Mutating an antibody Fv against a DUF3297 family protein

The target is a DUF3297 family protein from Burkholderiales, possibly a single domain of it: MSDTTRPPLPDHLSVDPRSPHFHREVCEHAIGIRFNGKERQDVEEYCVSEGWIKVPAGRTLDRKGRPLLIKLKGAVEAYYA

The starting Fv, numbered sequentially along each chain: VH: EVHLVESGGGLVQPGRSLRLSCAASGFTFDNYYMHWVRQAPGKGLEWVSDIYGYNGGAGYADSVKGRFTVSRDNAKNSLYLQMNSLRGEDTAIYYCAKGGNSGLGSFKNTLDVWGQGTTVTVSS VL: DIQMTQSPILLSASVGDRVTITCRASQSVYNFLNWYQQRTNGSPRLLIYAASKLQSGVPSRFSGSGSGTDFTLTINSLQPDDEADYYCQQSDIYAPPTFGAGTRLEIK

This is the structural model for those sequences.
Amino acid sequence: MSDTTRPPLPDHLSVDPRSPHFHREVCEHAIGIRFNGKERQDVEEYCVSEGWIKVPAGRTLDRKGRPLLIKLKGAVEAYYA
Amino acid sequence: EVHLVESGGGLVQPGRSLRLSCAASGFTFDNYYMHWVRQAPGKGLEWVSDIYGYNGGAGYADSVKGRFTVSRDNAKNSLYLQMNSLRGEDTAIYYCAKGGNSGLGSFKNTLDVWGQGTTVTVSS
Amino acid sequence: DIQMTQSPILLSASVGDRVTITCRASQSVYNFLNWYQQRTNGSPRLLIYAASKLQSGVPSRFSGSGSGTDFTLTINSLQPDDEADYYCQQSDIYAPPTFGAGTRLEIK
């Protein structure tokens, strides 16, 4: 890879390839999320402008891959790690 | 430095139970998915279970559902696997492994640090 | 479950050679594909994540490529310490992790 900058992080991003907010070029990179000033490792979707993240609600993911997500509202910062 | 050390393996008869432990150090344990992966003698790797630190959400391979229970104690930086109703096919080296760090869930199944393993032999 | 098929099962090569190992997923896993090395009597070690990203501390002679269903691990300029078993693993967040059956790389 020559001198290519990573694409700008989108306002809204999901890690789910089936989501319209999935961006393969972005999700190929390590991405950090700080929520209300605290780093989180469990974020599956974020929106900076609307101020929320979606995280698993603590239930086992079954073989169908359908997690129960909860939305947490707050200040969101996304950055390339 | 990140370290994972498994213990609790041994020789047991079919139908009996064992509890495995994994002691973790060198990272903020609560922030990460932790995994159990096993390897039968002369065979490849098989994912067994995972558990998330913040909410305790757990997953299991079909081959162990209903018999194995994963748990963690974040105050002790420890991961556990309770193995009940053991069968011969559960004979394996059991590895503790750490999920990756991204801030997104896309690396939770990327096993970036592994322990040395503990051996479980189930034999009559 | 997503089945991962590796080939070859056994690979014999000399120091300095360039070798490739392939991995095929039974359905698209996009770029969610990892490669691990396991030396004799050792634990697995992550080499490549996200199909092509080199894990910290892994020599640059290792590289990964592919997306969707077809993936390749390449080792350039084979070294004696590269003798090991190699495993691919899909890491799709909505599926249980599954591994290929492994490739044994023998030197000489």

All structures and binding outcomes here are computed predictions, and none has been measured.

1. The first candidate carries heavy-chain L104R + light-chain I93R + light-chain P96Q. Leu104, in CDR-H3, packs against target Val15, Ile31, Ile33 and Val43 and shares a backbone hydrogen bond with Ile31. In CDR-L3, Ile93 rests on target Val15, while Pro96 has no consistent contact. Predicted binding is reduced relative to the starting design, which remains the baseline. The complex cannot be modelled reliably. Charged arginines probably suit this hydrophobic patch poorly, although the mutations cannot be judged separately.

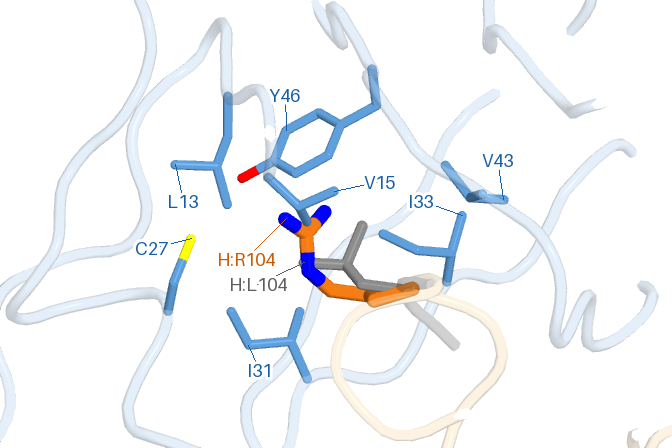
Heavy-chain L104R near target Val15, Ile31, Ile33 and Val43, with the old side chain gray, the new one orange and target residues blue. In every panel, a dashed line is a polar contact in that particular model; the discussion ignores those that don't recur across predictions.

2. Heavy-chain Y52R replaces a CDR-H2 tyrosine that packs against target Asp42 and hydrogen-bonds to its side chain and backbone. The candidate ranks lower and is set aside. No dependable binding mode emerges, which suggests that in this setting arginine cannot replace the tyrosine's contacts, despite the nearby negative charge.

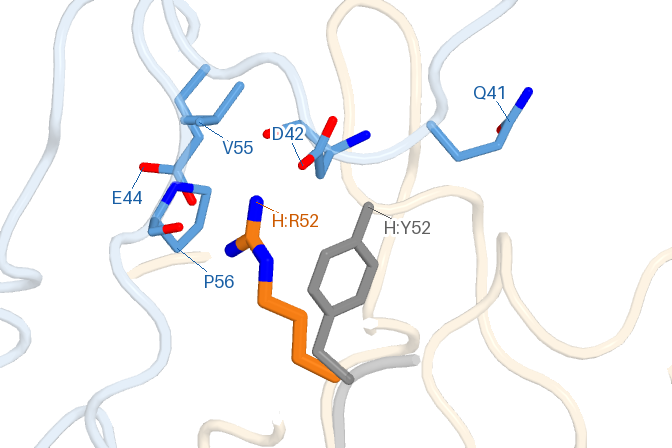
Heavy-chain Y52R overlaid on the earlier pose, beside target Gln41, Asp42 and Glu44.

3. In heavy-chain Y54D + light-chain Y94H, the CDR-H2 tyrosine only grazes target Glu39 and Asp42, whereas the CDR-L3 tyrosine packs against target Asp16 and Pro67 and hydrogen-bonds to Glu44. Predicted binding is improved, and both mutations enter the baseline. Asp54 makes no stable contact, while His94 keeps the packing and hydrogen-bonds to target Arg18 instead. Heavy-chain Tyr33 now reaches target Asp42, and light-chain Ile93 reaches target Glu44. The smaller residues may let the loops settle closer, though neither can be credited alone.

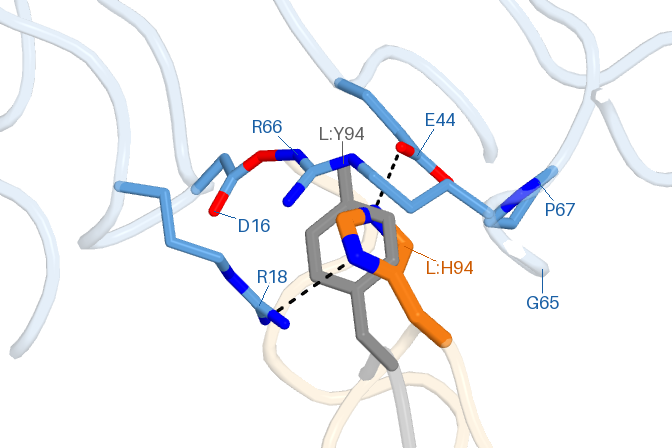
Light-chain Y94H among target Asp16, Arg18, Glu44 and Pro67.

4. Next comes heavy-chain Y52R + heavy-chain K108W + light-chain N31D. Tyr52 now packs against target Gln41 and Asp42 and hydrogen-bonds to the Gln41 backbone. Lys108, in CDR-H3, brushes target Glu44, and Asn31, in CDR-L1, lies against target Arg24. The candidate is expected to be a much stronger binder and becomes the baseline. Asp31 forms a salt bridge with Arg24, Arg52 retains the packing, and Trp108 touches Glu44 only lightly. The Fv shifts so that the backbones of heavy-chain Asp30, Gly53 and Asp54 hydrogen-bond to target Gln41, while some contacts disappear, including a salt bridge from heavy-chain Asp50 to target Arg59. The new charge pair and backbone bonds plausibly outweigh those losses. Since Y52R alone ranked lower, its effect seems to depend on the surrounding sequence.

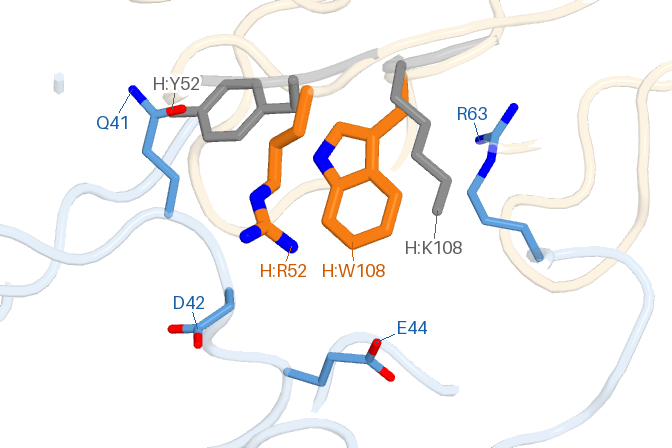
Heavy-chain Y52R + K108W near target Gln41, Asp42, Glu44 and Arg63, with the old binder overlaid on the new pose.

5. Heavy-chain G53N + heavy-chain N109I + light-chain A50Y spans three loops. Gly53 (CDR-H2) binds target Gln41 through its backbone, Asn109 (CDR-H3) hydrogen-bonds to target Arg63, and Ala50 (CDR-L2) barely reaches target Arg24. Predicted binding is sharply reduced, so the baseline stands. The model finds no reliable pose. Isoleucine has no side-chain group to hydrogen-bond with Arg63, and enlarging the two small residues may crowd the interface.

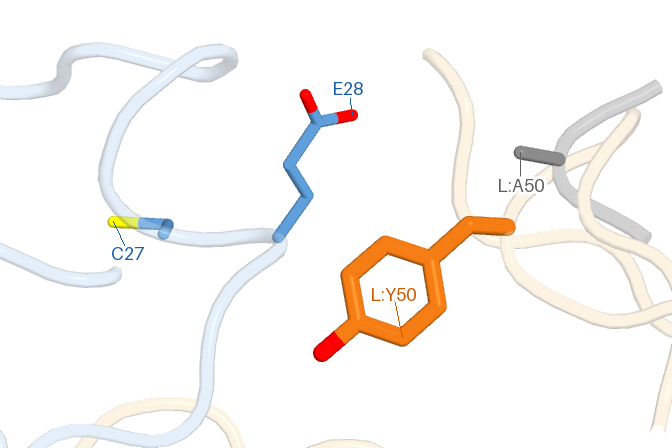
Light-chain A50Y near target Cys27 and Glu28.

6. The next candidate is heavy-chain S102L + heavy-chain G105N + light-chain D31E. In CDR-H3, Ser102 packs against target Gln41, and Gly105 skims target Val15, Cys27 and His29. Asp31 holds the salt bridge to target Arg24. This combination ranks far lower and is not kept. Glu31 preserves the bridge and Asn105 makes only slight contact, but Leu102 hardly meets Gln41 and the Fv moves. Heavy-chain Arg52 trades its packing for a salt bridge with target Glu44, heavy-chain Asp30 loses its bond to Gln41, and heavy-chain Asp54 approaches the like-charged target Asp42. The disturbance around Gln41 is a likely cause.

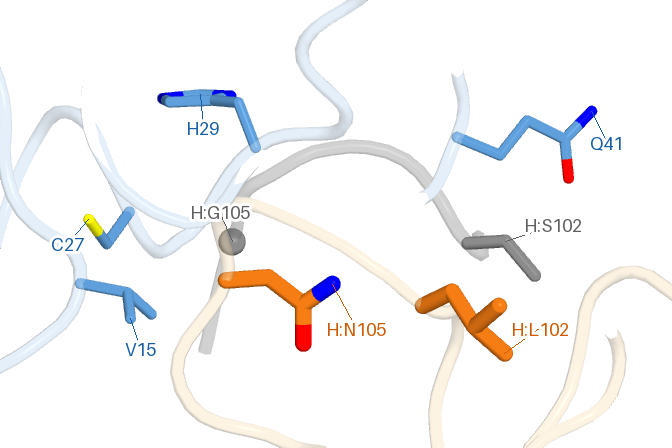
Heavy-chain G105N + S102L with target Val15, Cys27, His29 and Gln41.

7. Heavy-chain G105N is then made alone, at the glycine that lightly touches target Val15, Cys27 and His29. The candidate ranks higher and becomes the baseline. Asn105 packs against target Ala30 and heavy-chain Trp108 settles onto target Glu44, although heavy-chain Ser106 loses contacts with target Cys27. A modest side chain seems to fill space that glycine left empty. The preceding loss therefore probably arose from S102L, D31E or the combination.

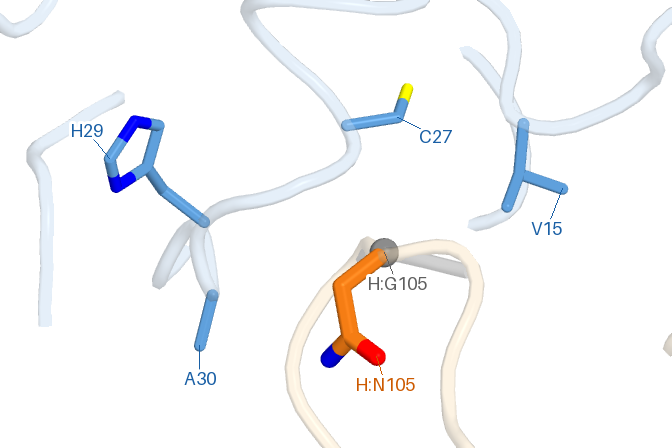
Heavy-chain G105N beside target Val15, Cys27, His29 and Ala30.

8. Heavy-chain N105L + heavy-chain W108R + light-chain H94Y replaces the residues packed against target Ala30 and Glu44, respectively, along with His94. That histidine now rests on target Asp16 and Pro67, hydrogen-bonds to Glu44 and shares a backbone bond with Gly65. A much weaker binder is expected, and the baseline is retained. In a shifted pose, Leu105 merely brushes target Val15 and Cys27, Arg108 finds no lasting partner, and Tyr94 lacks the Gly65 bond. Heavy-chain Leu104 gains packing, but framework Asp62 of the heavy chain loses its salt bridge to target Lys64. The loss of fit is probably spread over several sites.

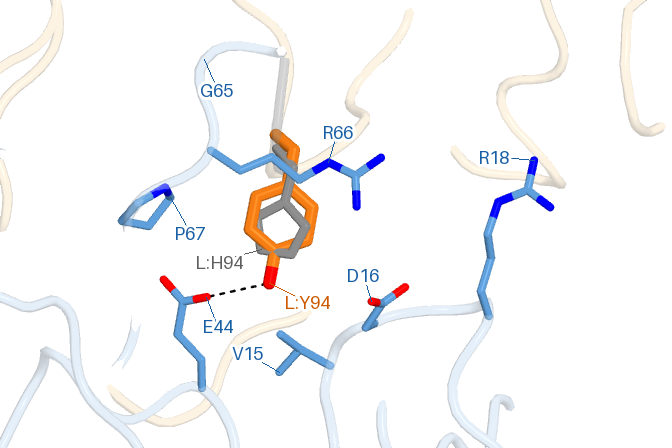
Light-chain H94Y among target Asp16, Glu44, Gly65 and Pro67.

9. Heavy-chain S102Q + L104Q + N105S alters CDR-H3, where Ser102 meets target Gln41 and Asn105 meets target Ala30. Between them, Leu104 packs against target Leu13, Val15, Ile31, Val43 and Glu44. Predicted binding is greatly reduced, and the mutations are dropped. No trustworthy pose is obtained. A polar glutamine in the leucine's largely hydrophobic pocket is a plausible cause, though it is not isolated here.

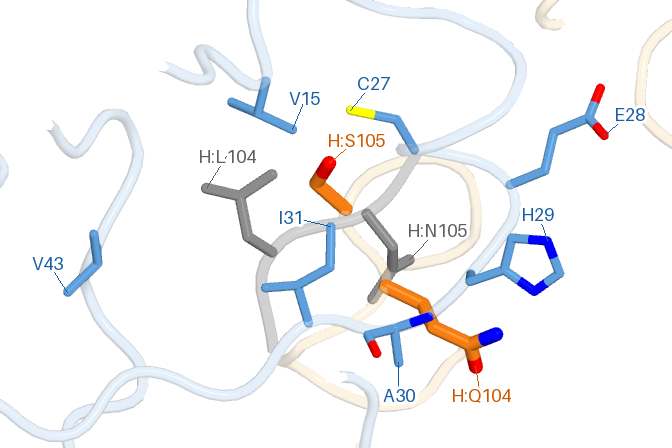
Heavy-chain L104Q + N105S overlaid on the earlier pose, near target Val15, Ala30, Ile31 and Val43.

10. Heavy-chain R52E + F107W changes the arginine lying against target Gln41 and Asp42 and the CDR-H3 phenylalanine lying against target Glu28. The candidate ranks far below the baseline, which is kept. Its placement on the target is uncertain. Glutamate may be repelled by Asp42, and the larger tryptophan ring may not fit.

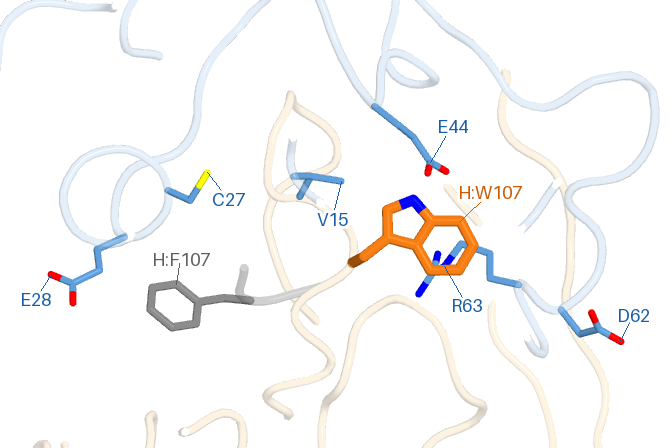
Heavy-chain F107W overlaid on the earlier pose, near target Cys27, Glu28 and Glu44.

11. Heavy-chain R52E + S102G + L104I affects two residues that contact target Gln41 and the leucine in the hydrophobic pocket. This candidate is expected to bind much more weakly and is discarded. Again no pose is reliable. R52E is shared with the previous candidate, consistent with charge repulsion, but a more flexible loop or isoleucine's different branching could also contribute.

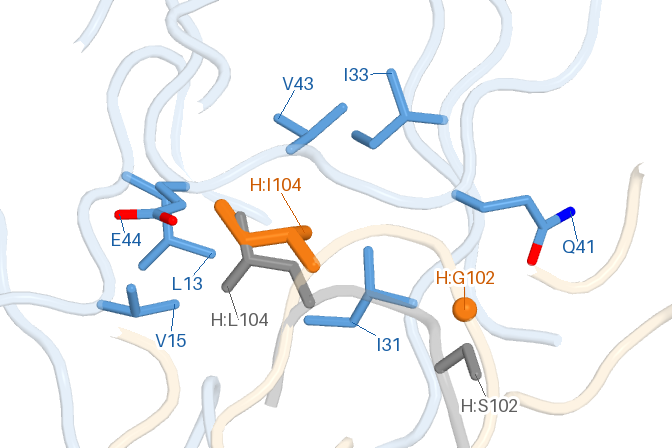
Heavy-chain L104I + S102G with target Val15, Ile31, Gln41 and Val43.

12. In heavy-chain A58N + L104V + N105G, Ala58 of CDR-H2 shares a backbone hydrogen bond with target Leu61, Leu104 fills the pocket, and Asn105 rests on target Ala30. Predicted binding is strongly reduced, leaving the baseline in place. Asn58 only grazes target Thr60 and Leu61. Val104 keeps the backbone bond to target Ile31 and packs against Val15, Ile33 and Val43, but no longer against Leu13, Ile31 or Glu44. The Ala30 contact goes, as does the packing of heavy-chain Trp108 on Glu44. An underfilled pocket and the lost backbone bond at position 58 may both matter.

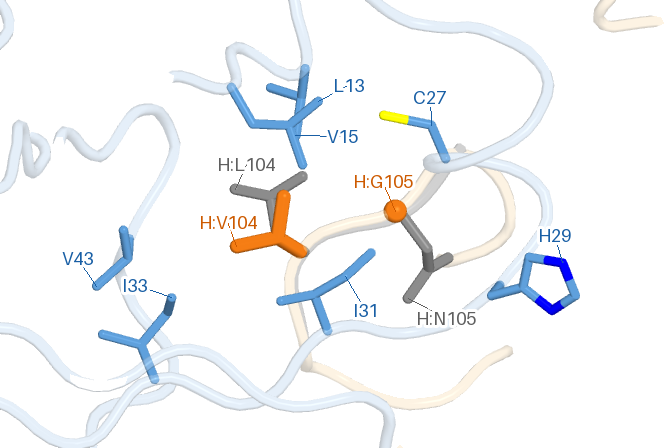
Heavy-chain L104V + N105G near target Leu13, Val15, His29, Ile31 and Val43.

13. Heavy-chain W108K restores the original lysine where tryptophan packs against target Glu44. The candidate ranks much lower, so Trp108 stays. Lys108 makes no persistent contact, and the salt bridge from heavy-chain Asp62 to target Lys64 disappears, although light-chain Tyr30 gains a hydrogen bond to target Arg18. Together with W108R, this suggests that a broad, rigid ring serves better here than a flexible positive side chain, even beside a glutamate.

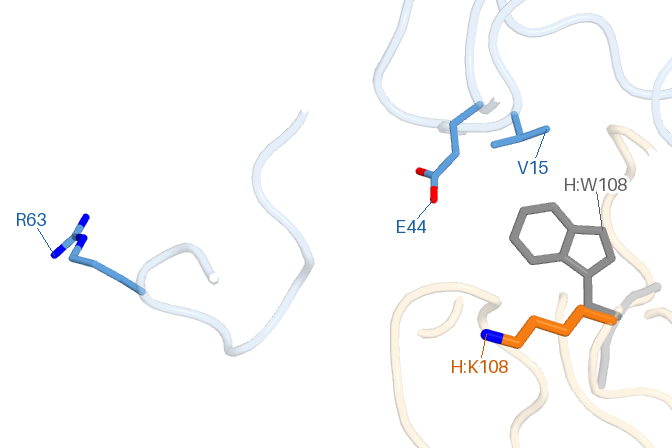
Heavy-chain W108K near target Val15, Glu44 and Arg63.

14. Heavy-chain R52S + heavy-chain S102D + light-chain A95P changes Arg52, on target Gln41 and Asp42, and Ser102, on Gln41. Ala95, in CDR-L3, just touches target Arg63. A far weaker binder is predicted, and the baseline holds. The complex has no well-defined pose. Serine may be too short to replace arginine, aspartate adds negative charge near an acidic surface, and proline could constrain its loop.

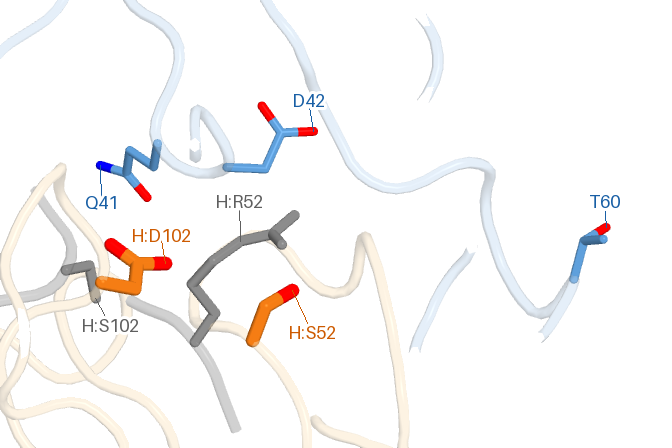
Heavy-chain R52S + S102D with target Gln41, Asp42 and Thr60.

15. Heavy-chain Y33Q replaces a CDR-H1 tyrosine that has no consistent target contact in the baseline. Predicted binding is markedly reduced, and the tyrosine is retained. Gln33 also makes no steady contact, while the bridge between heavy-chain Asp62 and target Lys64 is lost. Direct contacts do not explain so large an effect; the ring may support neighbouring loops.

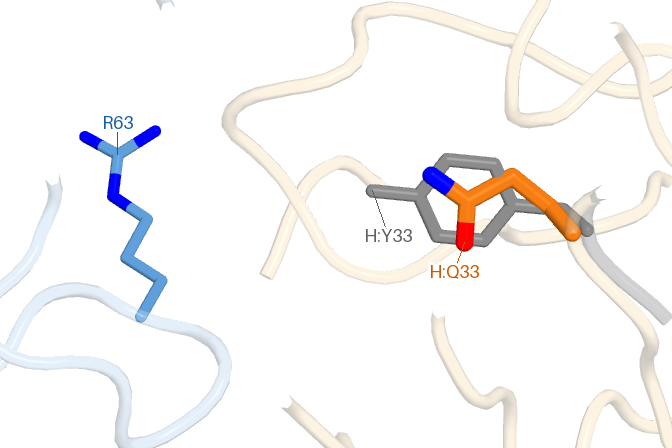
Heavy-chain Y33Q and target Arg63.

16. Heavy-chain Y33N + light-chain K53N + light-chain I93L revisits that non-contacting tyrosine. Lys53, in CDR-L2, forms a salt bridge with target Glu28 while lying close to the like-charged Arg24, and Ile93 packs against target Val15. The candidate ranks far lower and is not adopted. No credible pose results. Given Y33Q, losing the ring may be enough, and removing the charge that pairs with Glu28 could add to the cost.

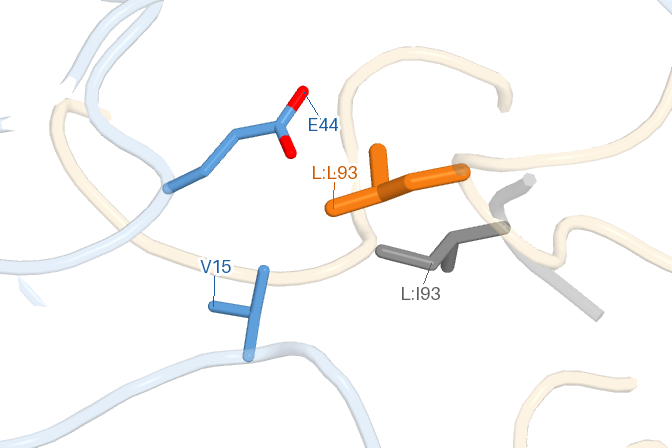
Light-chain I93L near target Val15 and Glu44.

17. Heavy-chain L104Q + F107G removes the pocket-filling leucine and the ring that rests on target Glu28. Predicted binding falls steeply, and the baseline is kept. The Fv adopts a different pose, in which Gln104 makes backbone hydrogen bonds with target Cys27 and His29 and packs against His29 and Ala30. Gly107 has no stable contact. Without these hydrophobic side chains, CDR-H3 apparently loses its hold on the pocket.

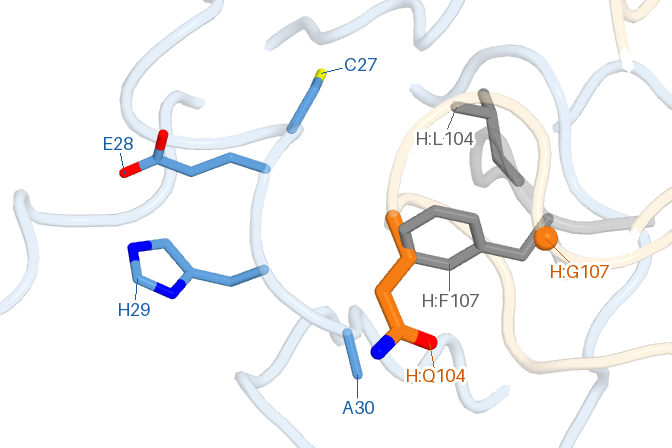
Heavy-chain L104Q + F107G near target Cys27, Glu28, His29 and Ala30, with the old binder overlaid on the new pose.

18. Heavy-chain L104F + light-chain Y30L replaces the pocket leucine and a CDR-L1 tyrosine that packs against target Pro17 and Arg18. The candidate is expected to be a much weaker binder and is set aside. Phe104 keeps the leucine's contacts and extends to target Ser14, Cys27, Ile33, Glu45 and Tyr46, but heavy-chain Asn105 leaves target Ala30. Leu30 packs only on Pro17, although the backbone of light-chain Ser28 now bonds to Arg18. The wider contact may reflect crowding, or the loss of the tyrosine may outweigh it.

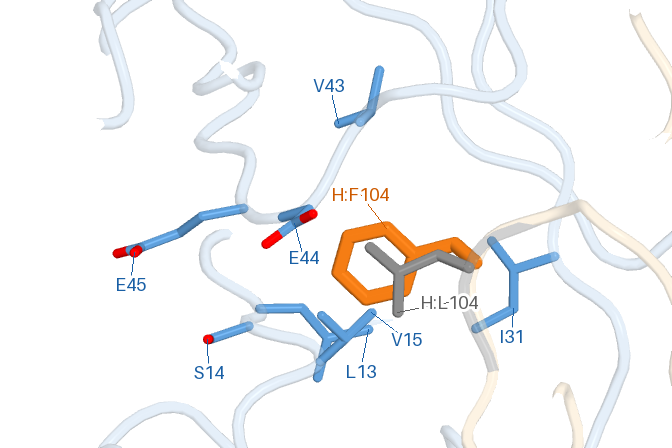
Heavy-chain L104F among target Leu13, Ser14, Val15, Ile31, Val43, Glu44 and Glu45.

The best design is candidate 7, which ranks far above the start and has a confidently predicted interface. It carries heavy-chain Y52R + Y54D + G105N + K108W and light-chain N31D + Y94H: VH: EVHLVESGGGLVQPGRSLRLSCAASGFTFDNYYMHWVRQAPGKGLEWVSDIRGDNGGAGYADSVKGRFTVSRDNAKNSLYLQMNSLRGEDTAIYYCAKGGNSGLNSFWNTLDVWGQGTTVTVSS VL: DIQMTQSPILLSASVGDRVTITCRASQSVYDFLNWYQQRTNGSPRLLIYAASKLQSGVPSRFSGSGSGTDFTLTINSLQPDDEADYYCQQSDIHAPPTFGAGTRLEIK

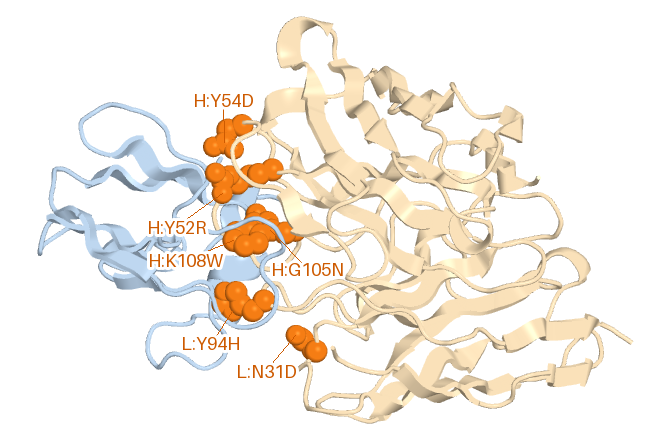
The final complex, with the target pale blue, the binder pale orange and side chains that differ from the start as orange spheres.

Against this target, the predictions favor a CDR-H3 that places heavy-chain Leu104 among target Leu13, Val15, Ile31 and Val43, with a backbone bond to Ile31. Around it, they favor heavy-chain Asn105 on target Ala30, Phe107 on Glu28 and Trp108 on Glu44. Target Gln41 and Asp42 are met by small heavy-chain Ser102, by backbone groups of CDR-H1 and CDR-H2, and, in this pose, by heavy-chain Arg52. The light chain supplies rings, with Tyr30 and Phe32 on target Pro17 and His94 on Asp16 and Pro67. Complementary charges complete the interface: light-chain Asp31, Lys53 and Asp92 pair with target Arg24, Glu28 and Arg18, and heavy-chain Asp50 and Asp62 with target Arg63 and Lys64.

Single mutations give the clearest guidance, favoring asparagine over glycine at heavy-chain position 105, tryptophan over lysine at 108, and tyrosine over glutamine at 33 despite its lack of direct contact. Less certainly, because they were tested only in combinations, the predictions argue against replacing heavy-chain Leu104 with polar, smaller, differently branched or larger residues, against changing heavy-chain Ser102, and against negative charge facing target Asp42.